Biochemist: The target is a conjugal transfer protein.

Target sequence: MARVDRVYQLIKLLLYVAKEEGVEVTATKLQKIFFLLEKEGGVDLGLKFTPWFFGPYSSLLQDYIDKLIEKGDVNVEEQEVKDVLSNQVVGYKRVYVLSSDFNASQDDKSIEEFFRKWVRTSRSEILNYVYRKYPEYAKYSLIRDKILGALNE

Starting minibinder: MDEEIRREFLAILKSRGGDPAAAAEVLAEEAREMREDFGAEALPDEQIRRQFSEYPEYLSEENIEFVIRLL

Folding the sequences together gives this model.
Amino acid sequence: MARVDRVYQLIKLLLYVAKEEGVEVTATKLQKIFFLLEKEGGVDLGLKFTPWFFGPYSSLLQDYIDKLIEKGDVNVEEQEVKDVLSNQVVGYKRVYVLSSDFNASQDDKSIEEFFRKWVRTSRSEILNYVYRKYPEYAKYSLIRDKILGALNE
Amino acid sequence: MDEEIRREFLAILKSRGGDPAAAAEVLAEEAREMREDFGAEALPDEQIRRQFSEYPEYLSEENIEFVIRLL
């Protein structure tokens, strides 16, 4: 299977698992789980993750996601974010949802279990784990002082 | 040096047709999520100003204040 097709397949698998678990997946959570897949899950996808303000990031991975959205295999659901006091909309939270039929392969069962573990893990716990295990990826983090202070204590 | 960060700024700008305001909305969405996850005290406005001001070729002061206004 070509590497490009493999990345598409694994994105769909992650979103399939998230749907089963009833867990919302935003762009940053998807990015971090794929980062951990390449670091710890035994899969080389050539995504070339780099440090970023909000955690490890791959623009290649984002390009794959955008293609899936263009194809209609993935939908972006927008949820209003409202100011608590004024109740006015201040922005949107974007959640990725699988919108095509997908059949998980039995050959991918170990990756499916890997995704299930991290899908069940909160975004803050994932990022704390990432920065603790891979501190070079905290280089540009906007919360570096808070995270590194806690890690050094 | 900052080649990694420049690459990502350029990618965001390109995905938004080179429109700095649309790129700032992406950054605001991500920063809002980070505040949700770690608390606003972990990411005060002044930290955003300080760190984003290091990249004036990609973010003007107006763009940075726009990000903060969207939080």

Structural biologist: Every structure and outcome here is a prediction, with no experimental measurement behind it.

Biochemist: What does E30W+D37E do to the binder?

Structural biologist: Computed binding goes down, so the starting design remains the incumbent. Both swaps sit in helix 2. E30 rests against target T28 and F54, and tryptophan also reaches A27, Q31, W52 and Y57. Binder E37 keeps the salt bridge to target R123 and adds hydrogen bonds to S124. Binder A31 loses target F54, so the bulky ring may disturb its neighbours, but neither swap is tested alone.

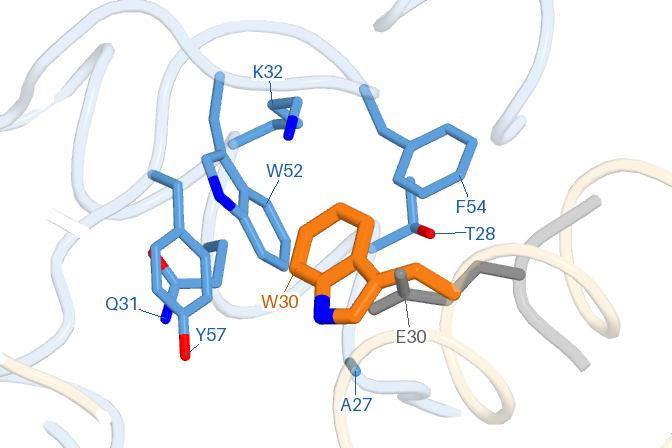
E30W, with the old side chain gray, the new one orange and target residues, including T28, W52 and F54, blue. Dashes in these pictures mark polar contacts in a single prediction; a bond that most other predictions lack is treated as absent in the text.

Biochemist: How about M34V+Y55V?

Structural biologist: That mutant ranks far lower. In helix 2, V34 still meets target F54 and I143, as methionine does. Loop residue Y55 lies against target F53, whereas valine finds no lasting partner. Losing that aromatic contact is a plausible cost, though the shorter residue at 34 may contribute.

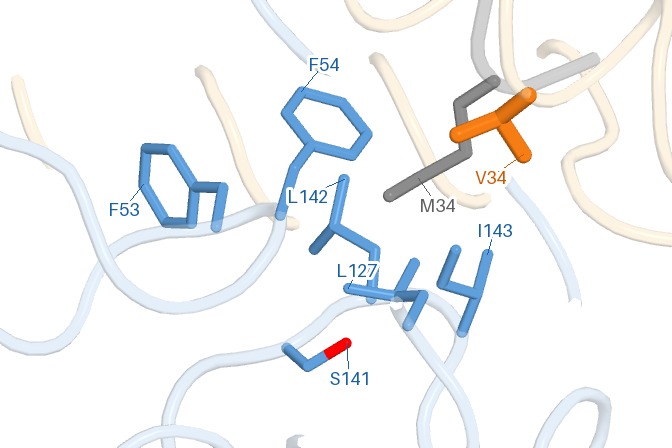
M34V among target F53, F54, L127 and I143.

Biochemist: And E4Q+M34T?

Structural biologist: Predicted binding is essentially unchanged, and the incumbent stays. In helix 1, Q4 keeps target T50 but gives up P51 and the hydrogen bond to Y140. Binder T34 only grazes target F54 and I143. Either these contacts matter little or the swaps offset each other.

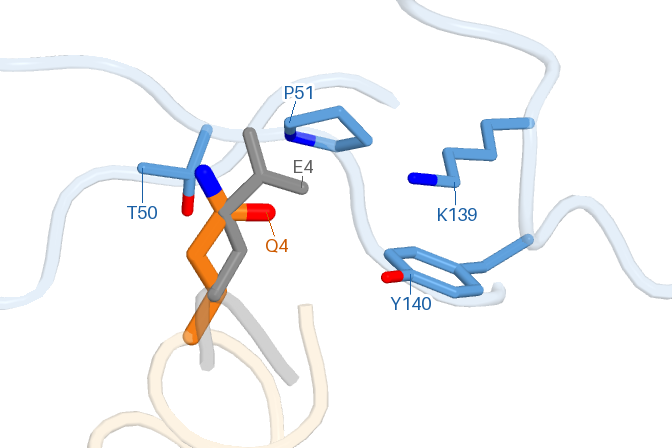
E4Q beside target T50, P51 and Y140.

Biochemist: What happens with E30D+E33R?

Structural biologist: Computed binding drops sharply, and the mutant cannot be placed reliably on the target. In the incumbent, helix 2 residue E33 hydrogen-bonds to target T26 and T28 and pairs with R123. Arginine would bring like charges together, while aspartate at 30 shortens the reach toward target T28 and F54. Both explanations are inferences from the old structure.

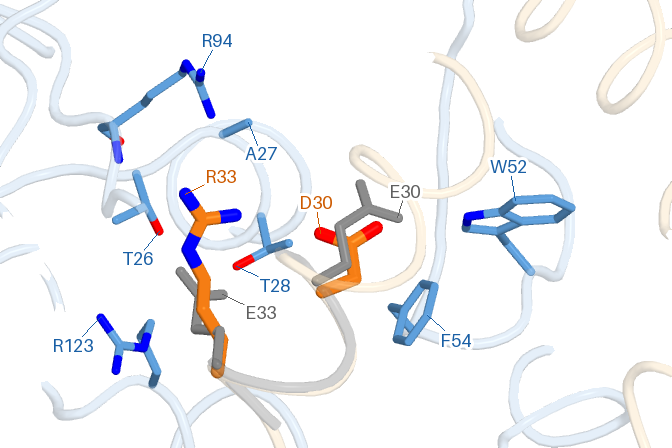
E30D+E33R laid onto the earlier design's pose, near target T26, T28, F54 and R123.

Biochemist: What about E8Q+E30Q?

Structural biologist: It ranks higher and becomes the incumbent. In helix 1, Q8 keeps glutamate's contacts with target T50, W52 and Y57 and adds a hydrogen bond to the Y57 backbone. Binder Q30 stays against target T28 and F54 and gains a hydrogen bond to W52. Neutral amides can donate hydrogen bonds and may suit this aromatic patch better than charged carboxylates, though the credit belongs to the pair.

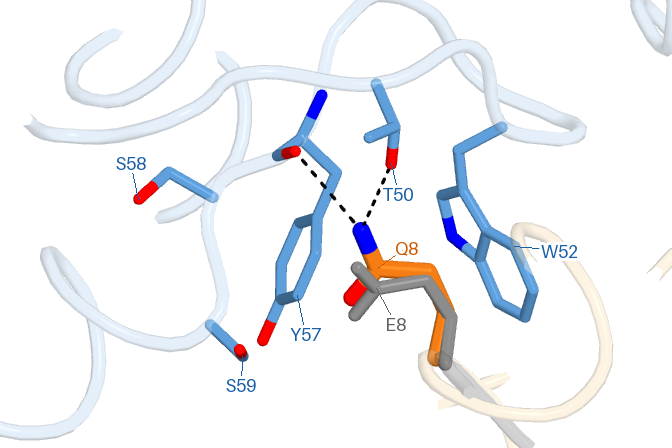
E8Q with target T50, W52 and Y57.

Biochemist: From there, what does E41L do?

Structural biologist: The ranking holds level, and the swap is not kept. Loop residue E41 only brushes target K146, and leucine makes no persistent contact, so the position seems peripheral.

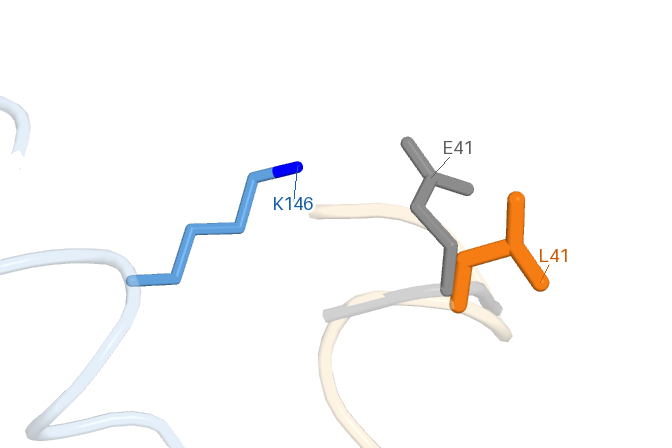
E41L near target K146.

Biochemist: How does R7S+D37Y fare?

Structural biologist: Predicted binding is weaker. Serine loses the faint contact that R7, in helix 1, makes with target T50. Binder Y37 still lies against target R123 and S124 and hydrogen-bonds to the serine, but cannot replace aspartate's salt bridge to R123. That lost charge pair is the likelier cause.

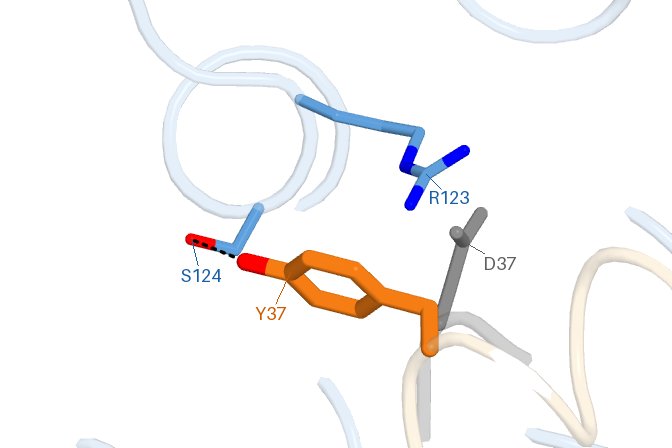
D37Y by target R123 and S124, with the old binder laid onto the new pose.

Biochemist: And Q51A?

Structural biologist: Computed binding goes up, making this the incumbent. In helix 3, Q51 hydrogen-bonds to the backbone of target Y140 and leans on L142; alanine merely skims F53 and L142. Meanwhile, binder Q47 gains a hydrogen bond to the target L142 backbone, and binder F52 trades target L142 for F54. The smaller side chain may let its neighbours settle more favorably.

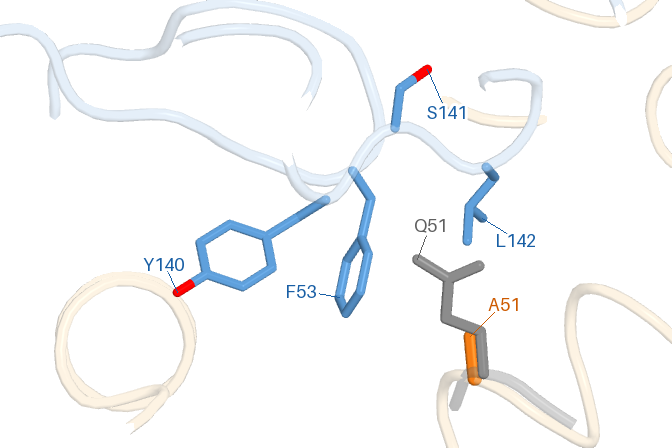
Q51A beside target F53, Y140 and L142.

Biochemist: What comes of E33K+A42D?

Structural biologist: Predicted binding is much weaker. In the loop, D42 adds a salt bridge to target K146, which alanine simply touches. But binder K33 loses the hydrogen bonds to target T26 and T28 and the contact with R123, and binder E29 loses its salt bridge to target R94. As with E33R, a positive charge near target R123 looks unfavorable, although neither swap is isolated.

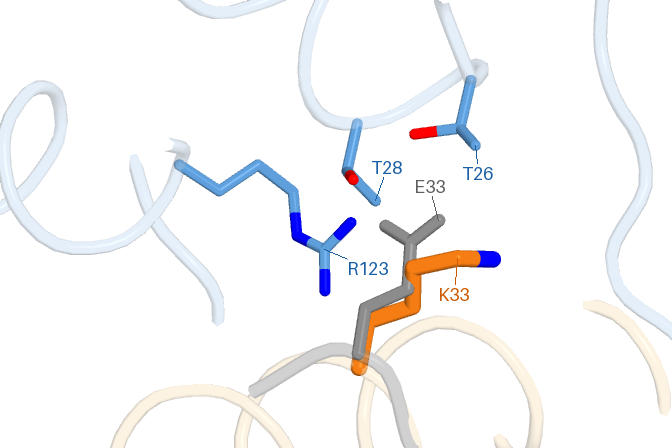
E33K with target T26, T28 and R123.

Biochemist: What does Y55L do?

Structural biologist: It ranks lower. Leucine hardly reaches target F53, where tyrosine makes steady contact, and binder F9 loses that ring too. This single swap agrees with the earlier valine mutant: an aromatic side chain seems to cover target F53 better than a smaller aliphatic one.

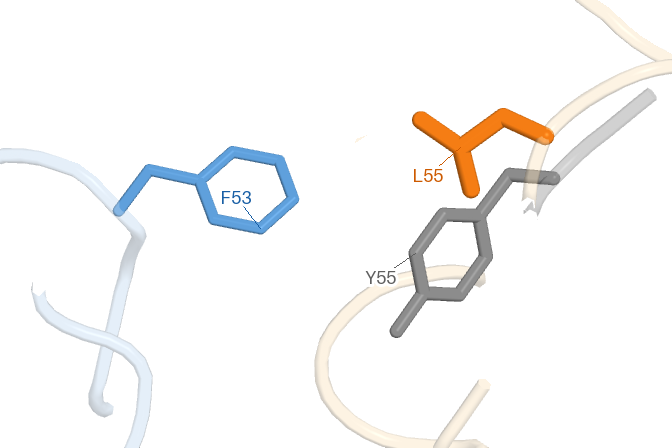
Y55L next to target F53.

Biochemist: How about Q8L?

Structural biologist: Computed binding scarcely moves, so Q8 stays. Leucine still sits against target W52 and Y57 but drops the hydrogen bonds to T50 and the Y57 backbone. Those bonds therefore look replaceable by hydrophobic contact, and the earlier gain may owe more to removing charge or to binder Q30.

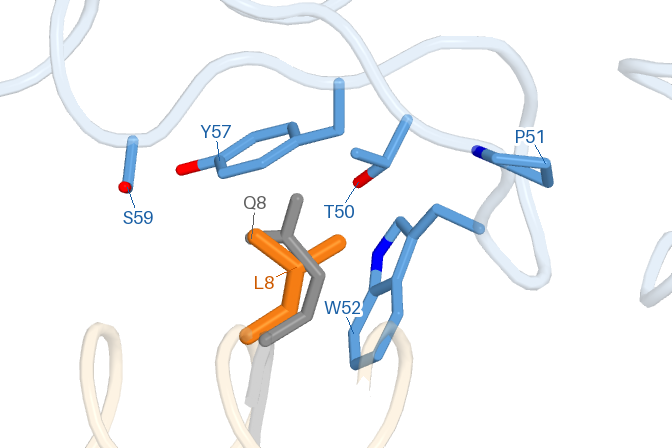
Q8L among target T50, W52 and Y57.

Biochemist: And I48P?

Structural biologist: The mutant ranks about the same and is not adopted. Either residue makes only glancing contact with target L142 from helix 3. Proline often strains a helix, and binder Q47 does lose its hydrogen bond to target L142, but small gains, such as binder A51 meeting target F53, may compensate.

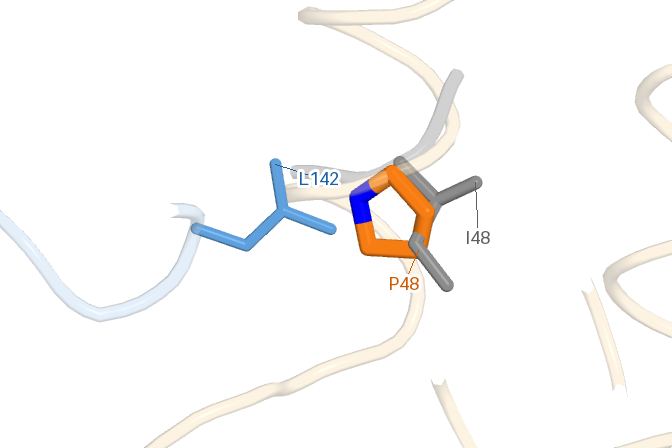
I48P near target L142.

Biochemist: What happens with V26D+M34F?

Structural biologist: Predicted binding is similar, leaving the incumbent in place. In helix 2, V26 has no regular target partner, while aspartate forms a salt bridge with target R94. Binder F34 keeps target F54 and I143 and adds L127. The contacts do not explain why these additions bring no benefit.

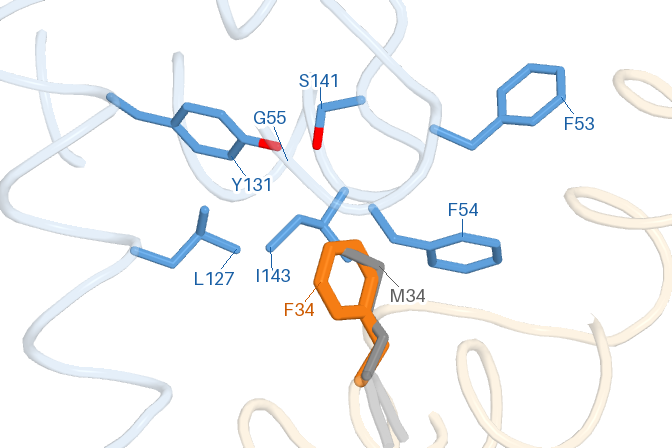
M34F with target F54, L127 and I143.

Biochemist: How does A42I+L43S fare?

Structural biologist: Computed binding falls steeply. In the incumbent's loop, A42 touches target K146 and L43 rests on target L142. Neither replacement holds a contact, and the binder shifts its position. Serine may remove a hydrophobic anchor, or isoleucine may fit poorly where alanine sits; the pair cannot separate these.

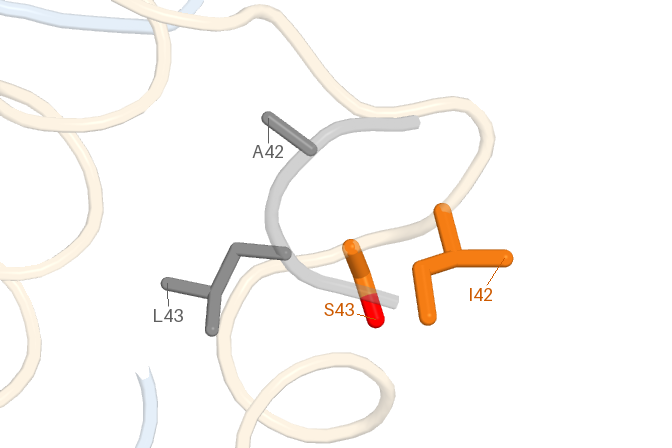
A42I+L43S, with the old binder laid onto the new pose.

Biochemist: What about E33W+F52M?

Structural biologist: This one ranks lower. Binder W33 spreads across target T26, T28, K93 and R123, but without glutamate's hydrogen bonds to the threonines. In helix 3, M52 keeps target F53 and loses F54, whereas phenylalanine spans both. Either loss could account for the decline.

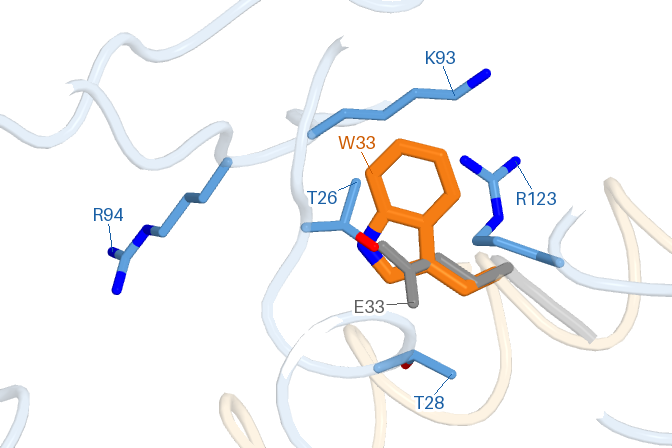
E33W beside target T26, T28, K93 and R123.

Biochemist: And Q30F+A31Y?

Structural biologist: Predicted binding is far weaker. Binder F30 contacts target T28, F54 and Y57 but forfeits the hydrogen bond to W52. Next door in helix 2, A31 fits against target F54, while the much larger tyrosine only brushes it. There may be too little room for two more rings.

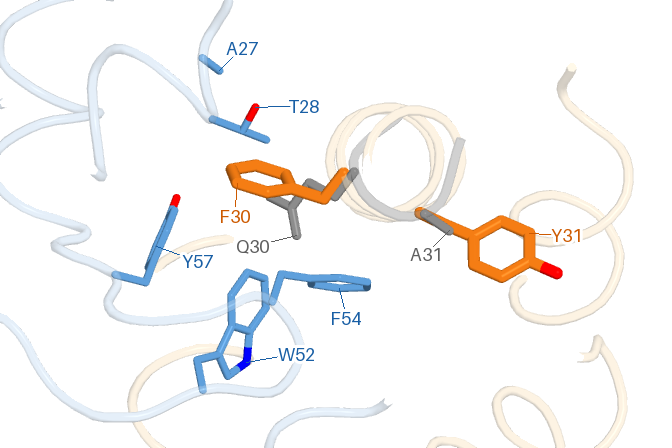
Q30F+A31Y near target T28, W52, F54 and Y57.

Biochemist: What does F9L+E61P do?

Structural biologist: Computed binding goes up, and both swaps join the incumbent. In helix 1, F9 touches target W52 and F53, while leucine keeps only W52. Position 61, in helix 4, has no stable target contact before or after. Binder Q30 regains target T28, but the contacts offer no clear explanation. An effect on the binder's own fold is possible.

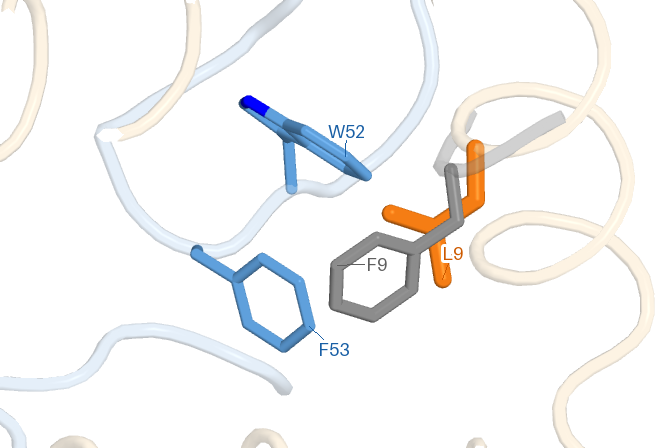
F9L with target W52 and F53.

Biochemist: How about D37Y+L43M?

Structural biologist: It ranks much lower and is set aside. Binder Y37 keeps target S124 but loses R123, salt bridge included, and binder F38 loses target S124. In the loop, M43 retains target L142 and adds F54. Both mutants carrying D37Y decline, which points toward the missing charge without clearing methionine.

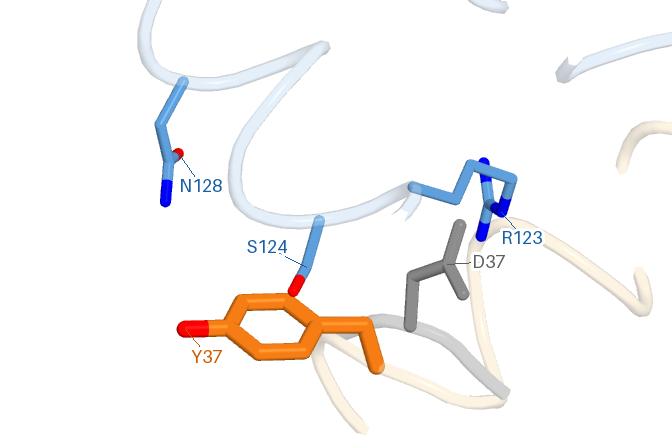
D37Y beside target R123, S124 and N128.

Biochemist: Which design is best overall?

Structural biologist: The one carrying E8Q+F9L+E30Q+Q51A+E61P. Its predicted binding is far stronger than the starting design's, and its interface is modelled with confidence.

Final sequence: MDEEIRRQLLAILKSRGGDPAAAAEVLAEQAREMREDFGAEALPDEQIRRAFSEYPEYLSPENIEFVIRLL

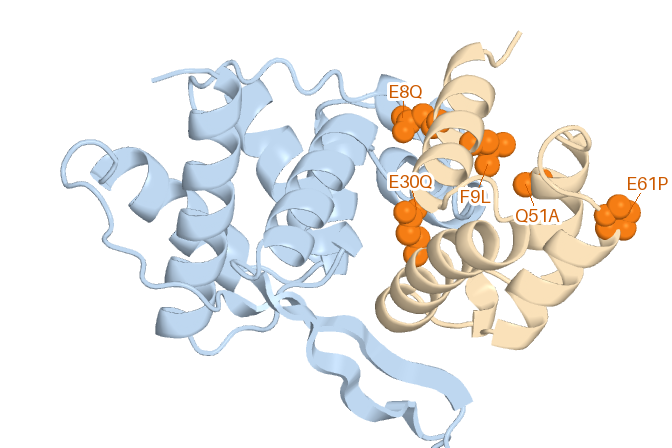
The whole final complex, with the target pale blue, the binder pale orange and side chains that differ from the start as orange spheres.

Biochemist: So what does this target want from a binder?

Structural biologist: The predictions favor uncharged, well-fitted side chains over the target's aromatic patch of W52, F53, F54 and Y57. On the binder, that means glutamine or leucine at 8, leucine at 9, a hydrogen-bonding glutamine at 30, alanine at 31 and aromatic rings at 52 and 55. Near target R123 they favor acids: glutamate at 33, which also hydrogen-bonds to target T26 and T28, and aspartate at 37. Around target L142 and K146, they favor alanine at binder positions 42 and 51 and leucine at 43. The preferences at 51 and 55 rest on single swaps, while most others are inferred from pairs.

Binder positions 4, 26, 41 and 48 appear tolerant of the swaps tried, as does 34 of threonine or phenylalanine. The predictions argue against positive charge at 33, bulky rings at 30, 31, 33 or 37, smaller aliphatic residues at 55, and loosening the loop at 42 and 43. Extra contact is a poor guide here, especially when it costs the polar interactions at 30, 33 or 37.